Client: The target is a winged helix-turn-helix transcriptional regulator from Actinomycetota, or possibly one domain of it: MDATWTALADPHRRAMLDVLRERACAVGELVDELGFTQPTTSKHLRVLREAGLVKVRVHAQRRIYSIDLEQMAELDAWLAPFRQLWNERLDALGRHLDRSEPRSGEDERTQERPRDENRGRGR

The starting design is an 88-residue minibinder: SGHLREITLEELKKSIDETYFDVVDYIFDLVDKGYSEKEIEQKIFDFYIEYNGLKFSEEIKNFLRKYVKKFVKEQMKIAKALKKLANQ

Folding the sequences together gives this model.
């Protein structure tokens, strides 16, 4: 877990993970997408791989990097209690607002702003 | 740069080992882009300089030049052979 947090502390490595979240990439594709140099990209990928956040497969003589979902699941499990705490506070706030909200005689929905009448026939 | 420590030969060899497949991919990309053997040698040499981020003595640079020249030549032969097989 400590290596995971160290790997995530760098904004360049986070940008690389953002790309890999959407698709698996060769090093050259990450270079083209992010504009880092080849050796800088390889160095960051090594740090991410050693932290267990990415994995590599050789396909047709190319190294293809992708997100390692096993380590992402461990990170997600660590975050889950914090999400639960946040959700409990939102639920408590919602109950408070429902019980405490005064009815002033006007409802924002009944005073809905008029929709724009100038939408063209072409739209 | 005047504050960088010098790389050891062991550290250079470790970086070569850990980047092996990334460098093969890079060479194949450069071949596909039409770079000459000499241009590829320079780019791979520069790759190792930047990757390690340490000061290289002239002896270690000479080791690296010899290694890169041989390695690039070997990988370009493989890249050309693979292209021939793909076109058959």

Consultant: All the structures and binding outcomes here come from computation, and none is a measurement.

Client: In the binder's first helix, F21 rests against the target's R63. How would you characterise the impact of F21E on the bound state?

Consultant: The bound state is predicted to be stabilised. E21 still lies against R63 and adds a salt bridge to it. The likely gain comes from answering arginine's positive charge, which phenylalanine cannot do with a salt bridge. This variant becomes the parent sequence.

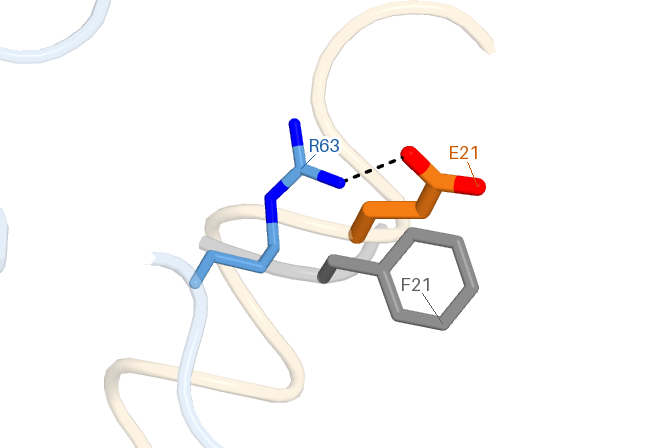
F21E beside the target's R63, with the old side chain gray, the new one orange and target residues blue. Each close-up shows one of several predicted models, with close polar atoms joined by dashes; only those that persist from model to model count as bonds in the text.

Client: Next door, the binder's D22 hydrogen-bonds to the target's S42 and Y65 and forms a salt bridge with R63. If D22E were made, would binding suffer?

Consultant: No, it is predicted to hold about steady. The longer E22 gives up those contacts for a salt bridge with the target's R46, while the binder's E18 loses its own bridge to R46. The acid seems to change partners without a net gain, so the parent sequence keeps D22.

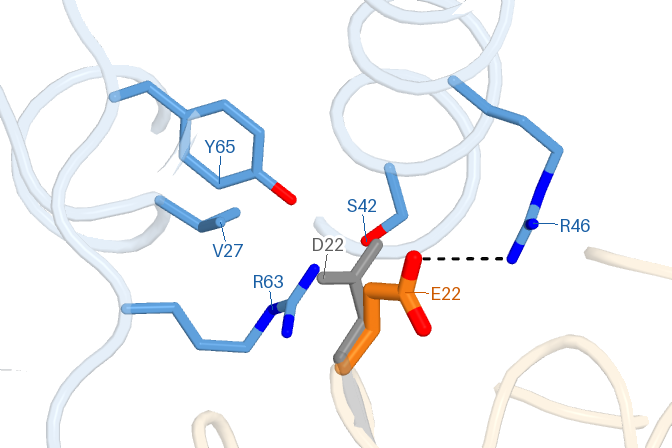
D22E with the target's S42, R46, R63 and Y65.

Client: The binder's Y26 touches the target's Q38. Y51, in its second helix, lies against the target's P39 and K43, with a backbone hydrogen bond to K43. Is Y26D/Y51W a weaker or stronger partner?

Consultant: Much weaker, the predictions suggest. No reliable bound arrangement emerges, so there are no new contacts to read. Losing the ring beside Q38 may be costly, but this pair cannot separate the two edits.

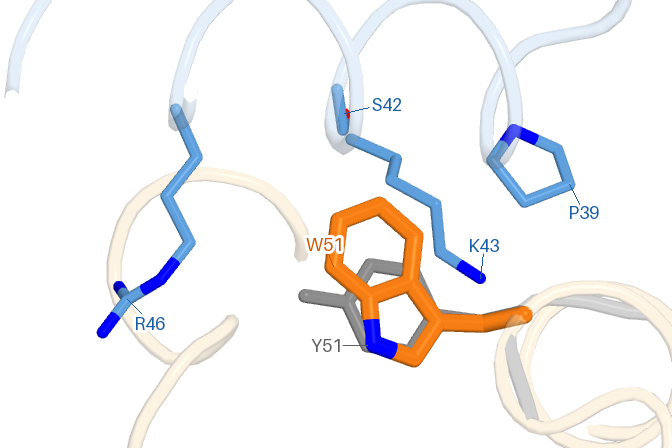
Y51W overlaid on the parent pose, with the target's P39, S42, K43 and R46.

Client: Also in the binder's second helix, F47 covers the target's Q38, P39 and S42, while E50 touches P39 and hydrogen-bonds to T37 and T40. Sort F47L/E50V into one of three bins: stronger binder, weaker binder, or no change.

Consultant: Weaker binder, by a wide predicted margin, with no dependable placement on the target. Valine cannot make glutamate's side-chain hydrogen bonds, and leucine lacks phenylalanine's flat face. Either loss could matter.

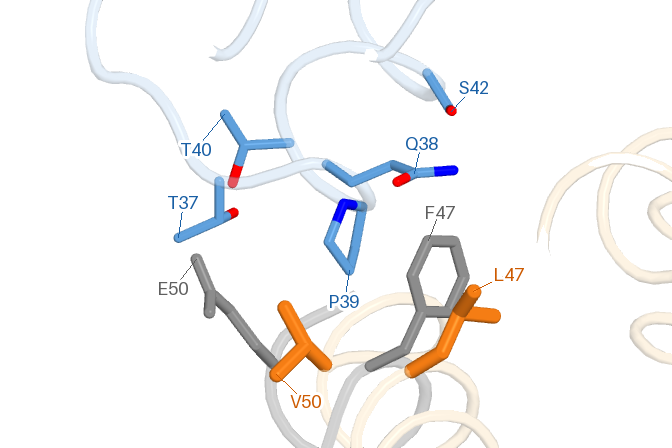
F47L/E50V with the target's T37, Q38, P39, T40 and S42.

Client: E50W/L82N alters that threonine-binding glutamate along with L82, which touches the target's Q61 from the binder's third helix. Is it expected to be affinity-enhancing or affinity-reducing?

Consultant: Expected to be sharply reducing, and the complex becomes uncertain. Tryptophan cannot accept hydrogen bonds from the threonines as a carboxylate does, while asparagine makes a nonpolar contact polar. Their shares of the loss are unknown.

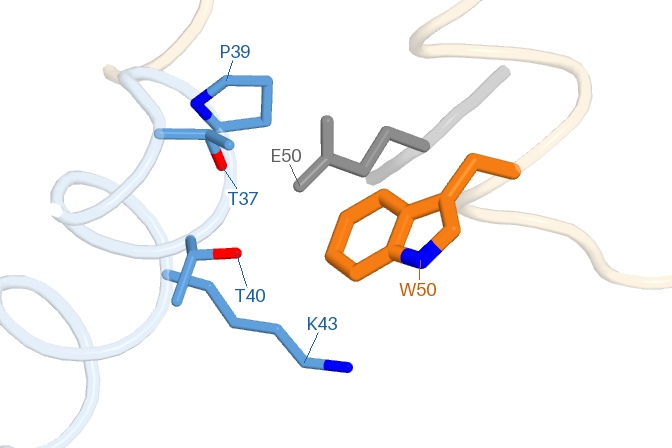
E50W with the target's T37, P39, T40 and K43.

Client: The binder's E21 pairs with the target's R63, and F47 sits over Q38, P39 and S42. What does E21S/F47V do to the bound state?

Consultant: It is heavily destabilised in the prediction, leaving no trustworthy pose. Serine has no charge to offer R63, and valine is much smaller than phenylalanine, so separate parts of the interface probably weaken together.

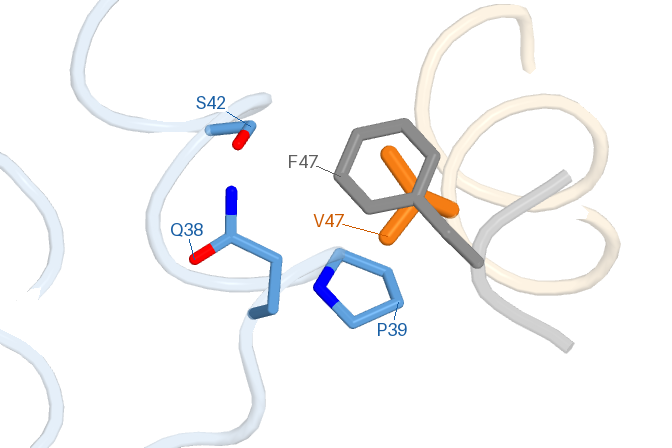
F47V with the target's Q38, P39 and S42.

Client: E21M/F47L puts larger side chains than serine and valine at those same sites, facing the target's R63 and the patch around P39. Would binding suffer?

Consultant: Yes, predicted binding suffers badly, and the binder's position is unresolved. Methionine is long but uncharged, and leucine is hydrophobic but not aromatic. Neither edit can be blamed alone.

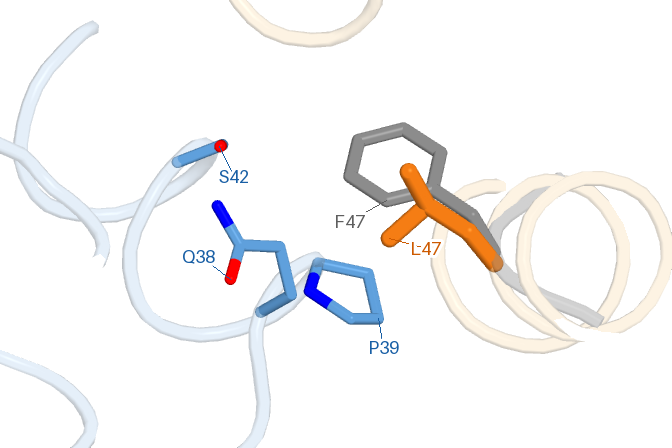
F47L overlaid on the parent pose, with the target's Q38, P39 and S42.

Client: F47M changes only the binder's ring over the target's Q38, P39 and S42. Is that variant a weaker or stronger partner?

Consultant: Far weaker, it appears from the model, which finds no convincing complex. This isolates position 47. Aromatic rings stack well against proline, and flexible methionine probably cannot reproduce that fit on P39. The same could apply to leucine and valine. The parent sequence still carries only F21E.

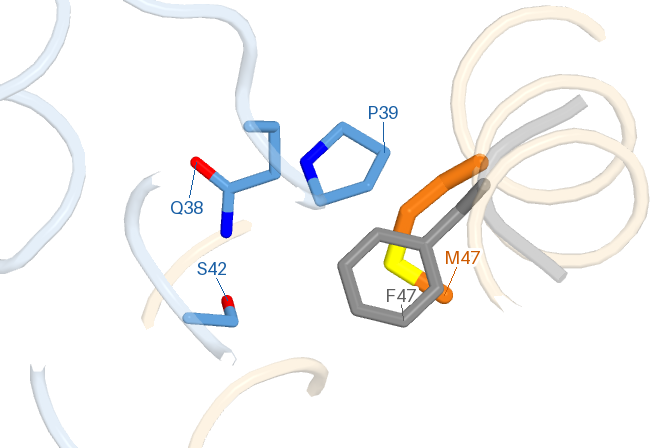
F47M with the target's Q38, P39 and S42.

Client: In the binder's first helix, E18 lies against the target's R46, making a salt bridge and a backbone hydrogen bond, while E21 bridges to R63. Which bin takes E18Y/E21D: stronger, weaker, or no change?

Consultant: Stronger binder, as computed. Y18 keeps the packing and backbone bond with R46 and trades the salt bridge for a hydrogen bond. D21 still bridges to R63. The binder's D22 now pairs with R46, losing its hydrogen bonds to S42 and Y65, and the binder's D32 gains a bridge to the target's R62.

Plausibly, tyrosine gives R46 a broad surface while D22 supplies the counter-charge, though neither edit can take sole credit. Both enter the parent sequence.

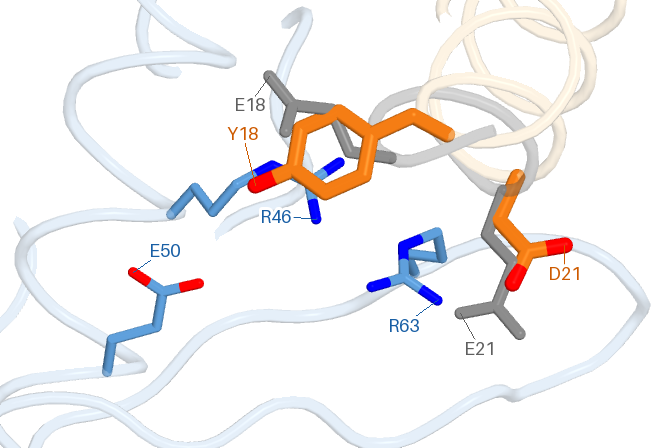
E18Y/E21D with the target's R46, E50 and R63.

Client: The binder's D25 bridges to the target's R62, touches R63 and hydrogen-bonds to its backbone. Y51 contacts the target's P39 and K43. Should D25N/Y51L enhance or reduce affinity?

Consultant: It is expected to reduce it greatly, with no credible pose remaining. Asparagine keeps aspartate's size but drops the charge beside the arginines, and leucine removes a ring from P39. Either or both may be responsible.

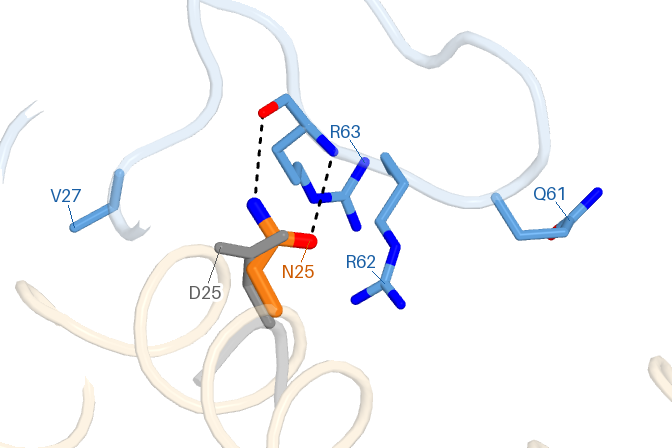
D25N with the target's V27, Q61, R62 and R63.

Client: The binder's D22 now touches the target's S42 and bridges to R46, while Y51 rests on P39 and K43. How would you characterise the impact of D22A/Y51W on the bound state?

Consultant: It is predicted to be strongly destabilised. A22 only grazes S42 and has no bridge to R46, and the binder's F47 also loses S42. W51 keeps the tyrosine's contacts and adds S42. That makes the missing acid the likelier culprit, although it is not isolated.

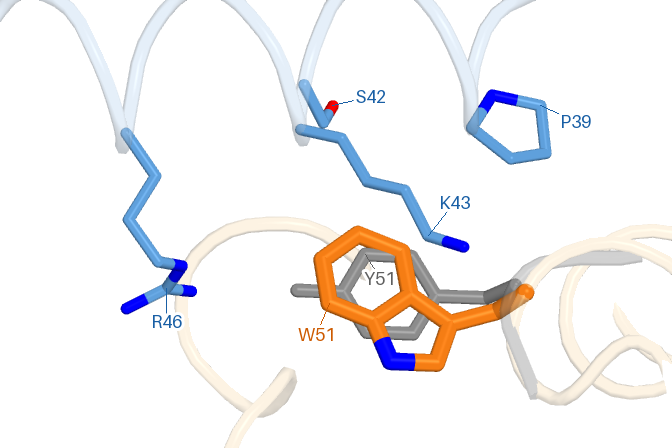
Y51W with the target's P39, S42, K43 and R46.

Client: D25E lengthens the binder's acid that bridges to the target's R62 and bonds to the backbone of R63. If it were made, would binding suffer?

Consultant: Yes, binding is predicted to suffer. E25 keeps the backbone bond and bridges to R63 instead. Elsewhere, the binder's Y18 loses a hydrogen bond to R46, its D32 loses the bridge to R62, and its L82 leaves Q61. The extra length may nudge the binder out of place, so D25 stays.

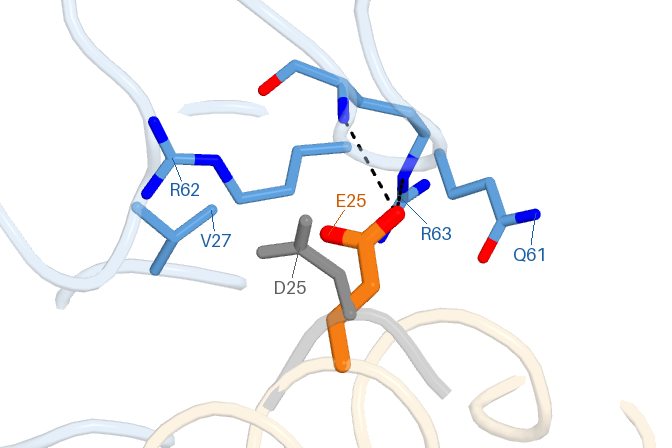
D25E with the target's V27, Q61, R62 and R63.

Client: The binder's Y51 lies on the target's P39 and K43, and G53, in the following loop, has no lasting target contact. Is Y51W/G53E a weaker or stronger partner?

Consultant: Stronger, going by the prediction. W51 retains P39 and K43, including the backbone bond, and reaches R46. E53 adds a salt bridge with K43. The binder's F28 gains a backbone hydrogen bond to R62, while F47 loses S42. The larger ring and the new charge may both help, and both join the parent sequence.

Since tryptophan is compatible here, suspicion for the earlier Y51W losses falls more on Y26D and D22A.

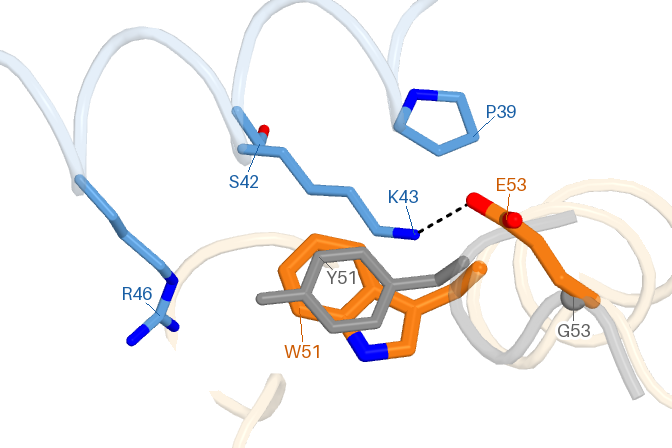
Y51W/G53E with the target's P39, S42, K43 and R46.

Client: The binder's Y18 leans on the target's R46 and hydrogen-bonds to it, while T19 only brushes it. Where does Y18F/T19R fall: stronger, weaker, or no change?

Consultant: Much weaker in the computation, with no well-defined complex. Phenylalanine lacks tyrosine's hydroxyl, and R19 puts a positive charge near R46. Lost bonding and repulsion are both possible explanations.

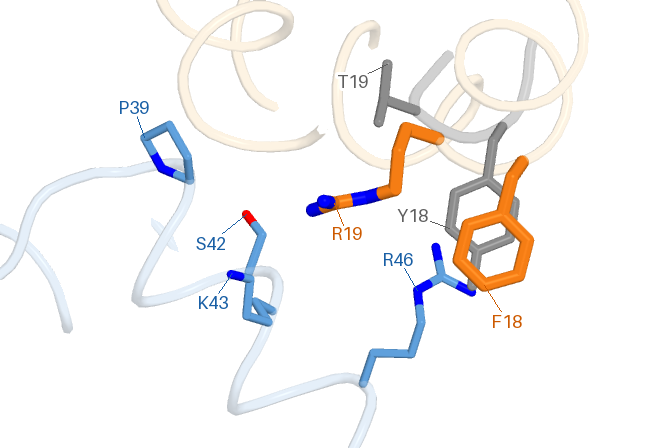
Y18F/T19R with the target's P39, S42, K43 and R46.

Client: Y18R/E50P replaces the binder's tyrosine at the target's R46 and its glutamate bonded to T37 and T40. Is that expected to enhance or reduce affinity?

Consultant: Expected to reduce it severely, and the docking is uncertain. R18 could repel R46, while proline removes the carboxylate and may distort the second helix. The effects cannot be separated.

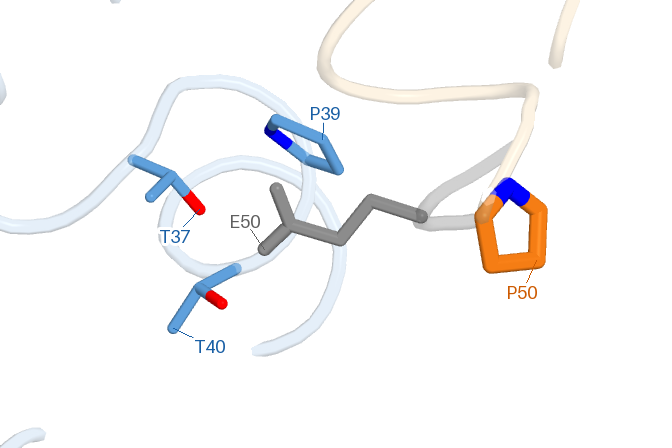
E50P overlaid on the parent pose, with the target's T37, P39 and T40.

Client: In the current parent sequence, D25 touches and bridges to the target's R63, and L82 meets Q61. What is the impact of D25N/L82A on the bound state?

Consultant: It is greatly destabilised in the model, without a pose to rely on. Both variants containing D25N fare badly, which suggests the charge matters. Each has a second edit, though, and here alanine may also fall short of Q61.

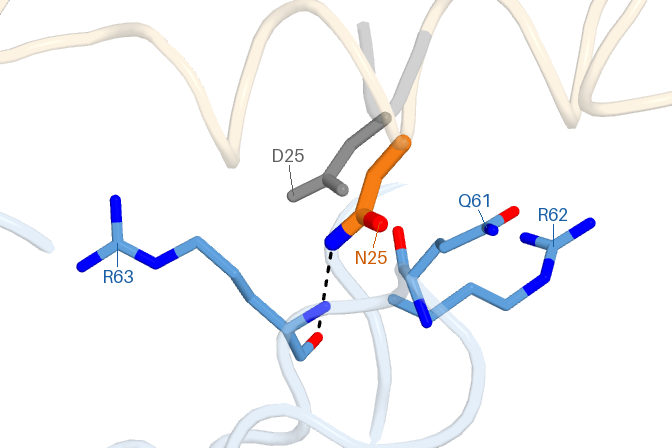
D25N with the target's Q61, R62 and R63.

Client: The binder's F47 now rests on the target's Q38 and P39. If F47K were made, would binding suffer?

Consultant: Yes, the predicted loss is large, and no stable placement is evident. Lysine puts a flexible, charged chain where the ring sat. As with methionine, the likely problem is losing a flat surface against P39.

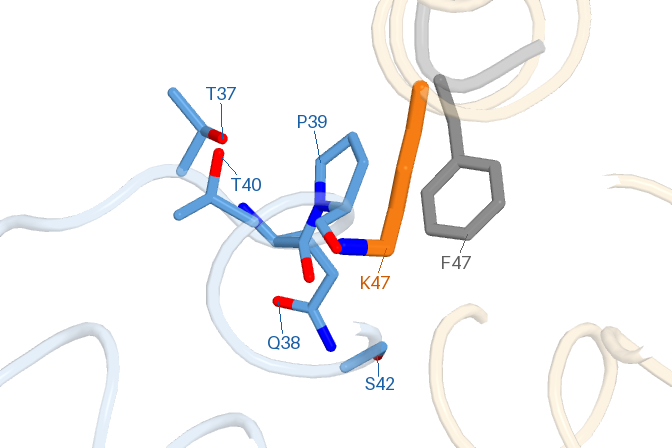
F47K overlaid on the parent pose, with the target's T37, Q38, P39, T40 and S42.

Client: Which design comes out best overall?

Consultant: The one carrying E18Y/F21D/Y51W/G53E relative to the start. It is predicted to bind far better than the starting design, with a confidently modelled interface. Its sequence is: SGHLREITLEELKKSIDYTYDDVVDYIFDLVDKGYSEKEIEQKIFDFYIEWNELKFSEEIKNFLRKYVKKFVKEQMKIAKALKKLANQ

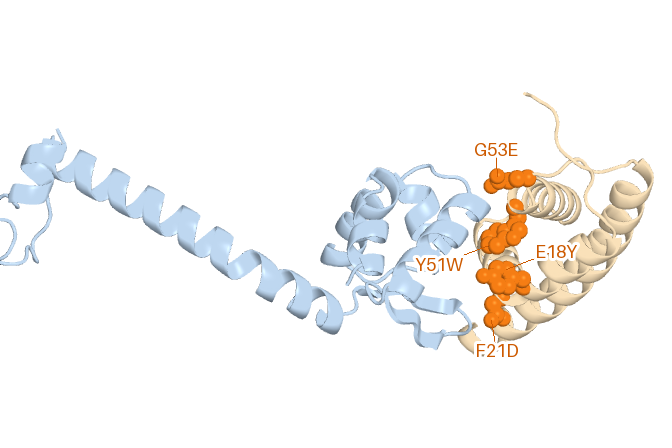
The final complex, with the target pale blue, the binder pale orange and side chains that differ from the start as orange spheres.

Client: What does this target want from a binder?

Consultant: The predictions favor acids along the binder's first helix, facing the target's arginines. In the final model, D22 bridges to R46 and R63, D25 to R63, and D32 to R62, while D21 lies against R63. Length matters at 25, where aspartate beats glutamate, and seems to matter less at 22.

They also favor aromatic rings at the target's helix running from Q38 to R46: binder Y26 at Q38, F47 at Q38 and P39, W51 across P39, K43 and R46, and Y18 at R46. F47 has the clearest support, because single edits test it. Around these rings, the binder's E50 supplies hydrogen bonds to T37 and T40, and E53 pairs with K43. Binder F28 and L82 provide nonpolar contact with the target's Q61.

The predictions argue against replacing F47 with a non-aromatic side chain or lengthening D25. More tentatively, since the evidence comes from paired edits, they discourage neutralising the first-helix acids, adding positive charge near the target's R46, or giving up the binder's Y26, E50, L82 or the ring at 51.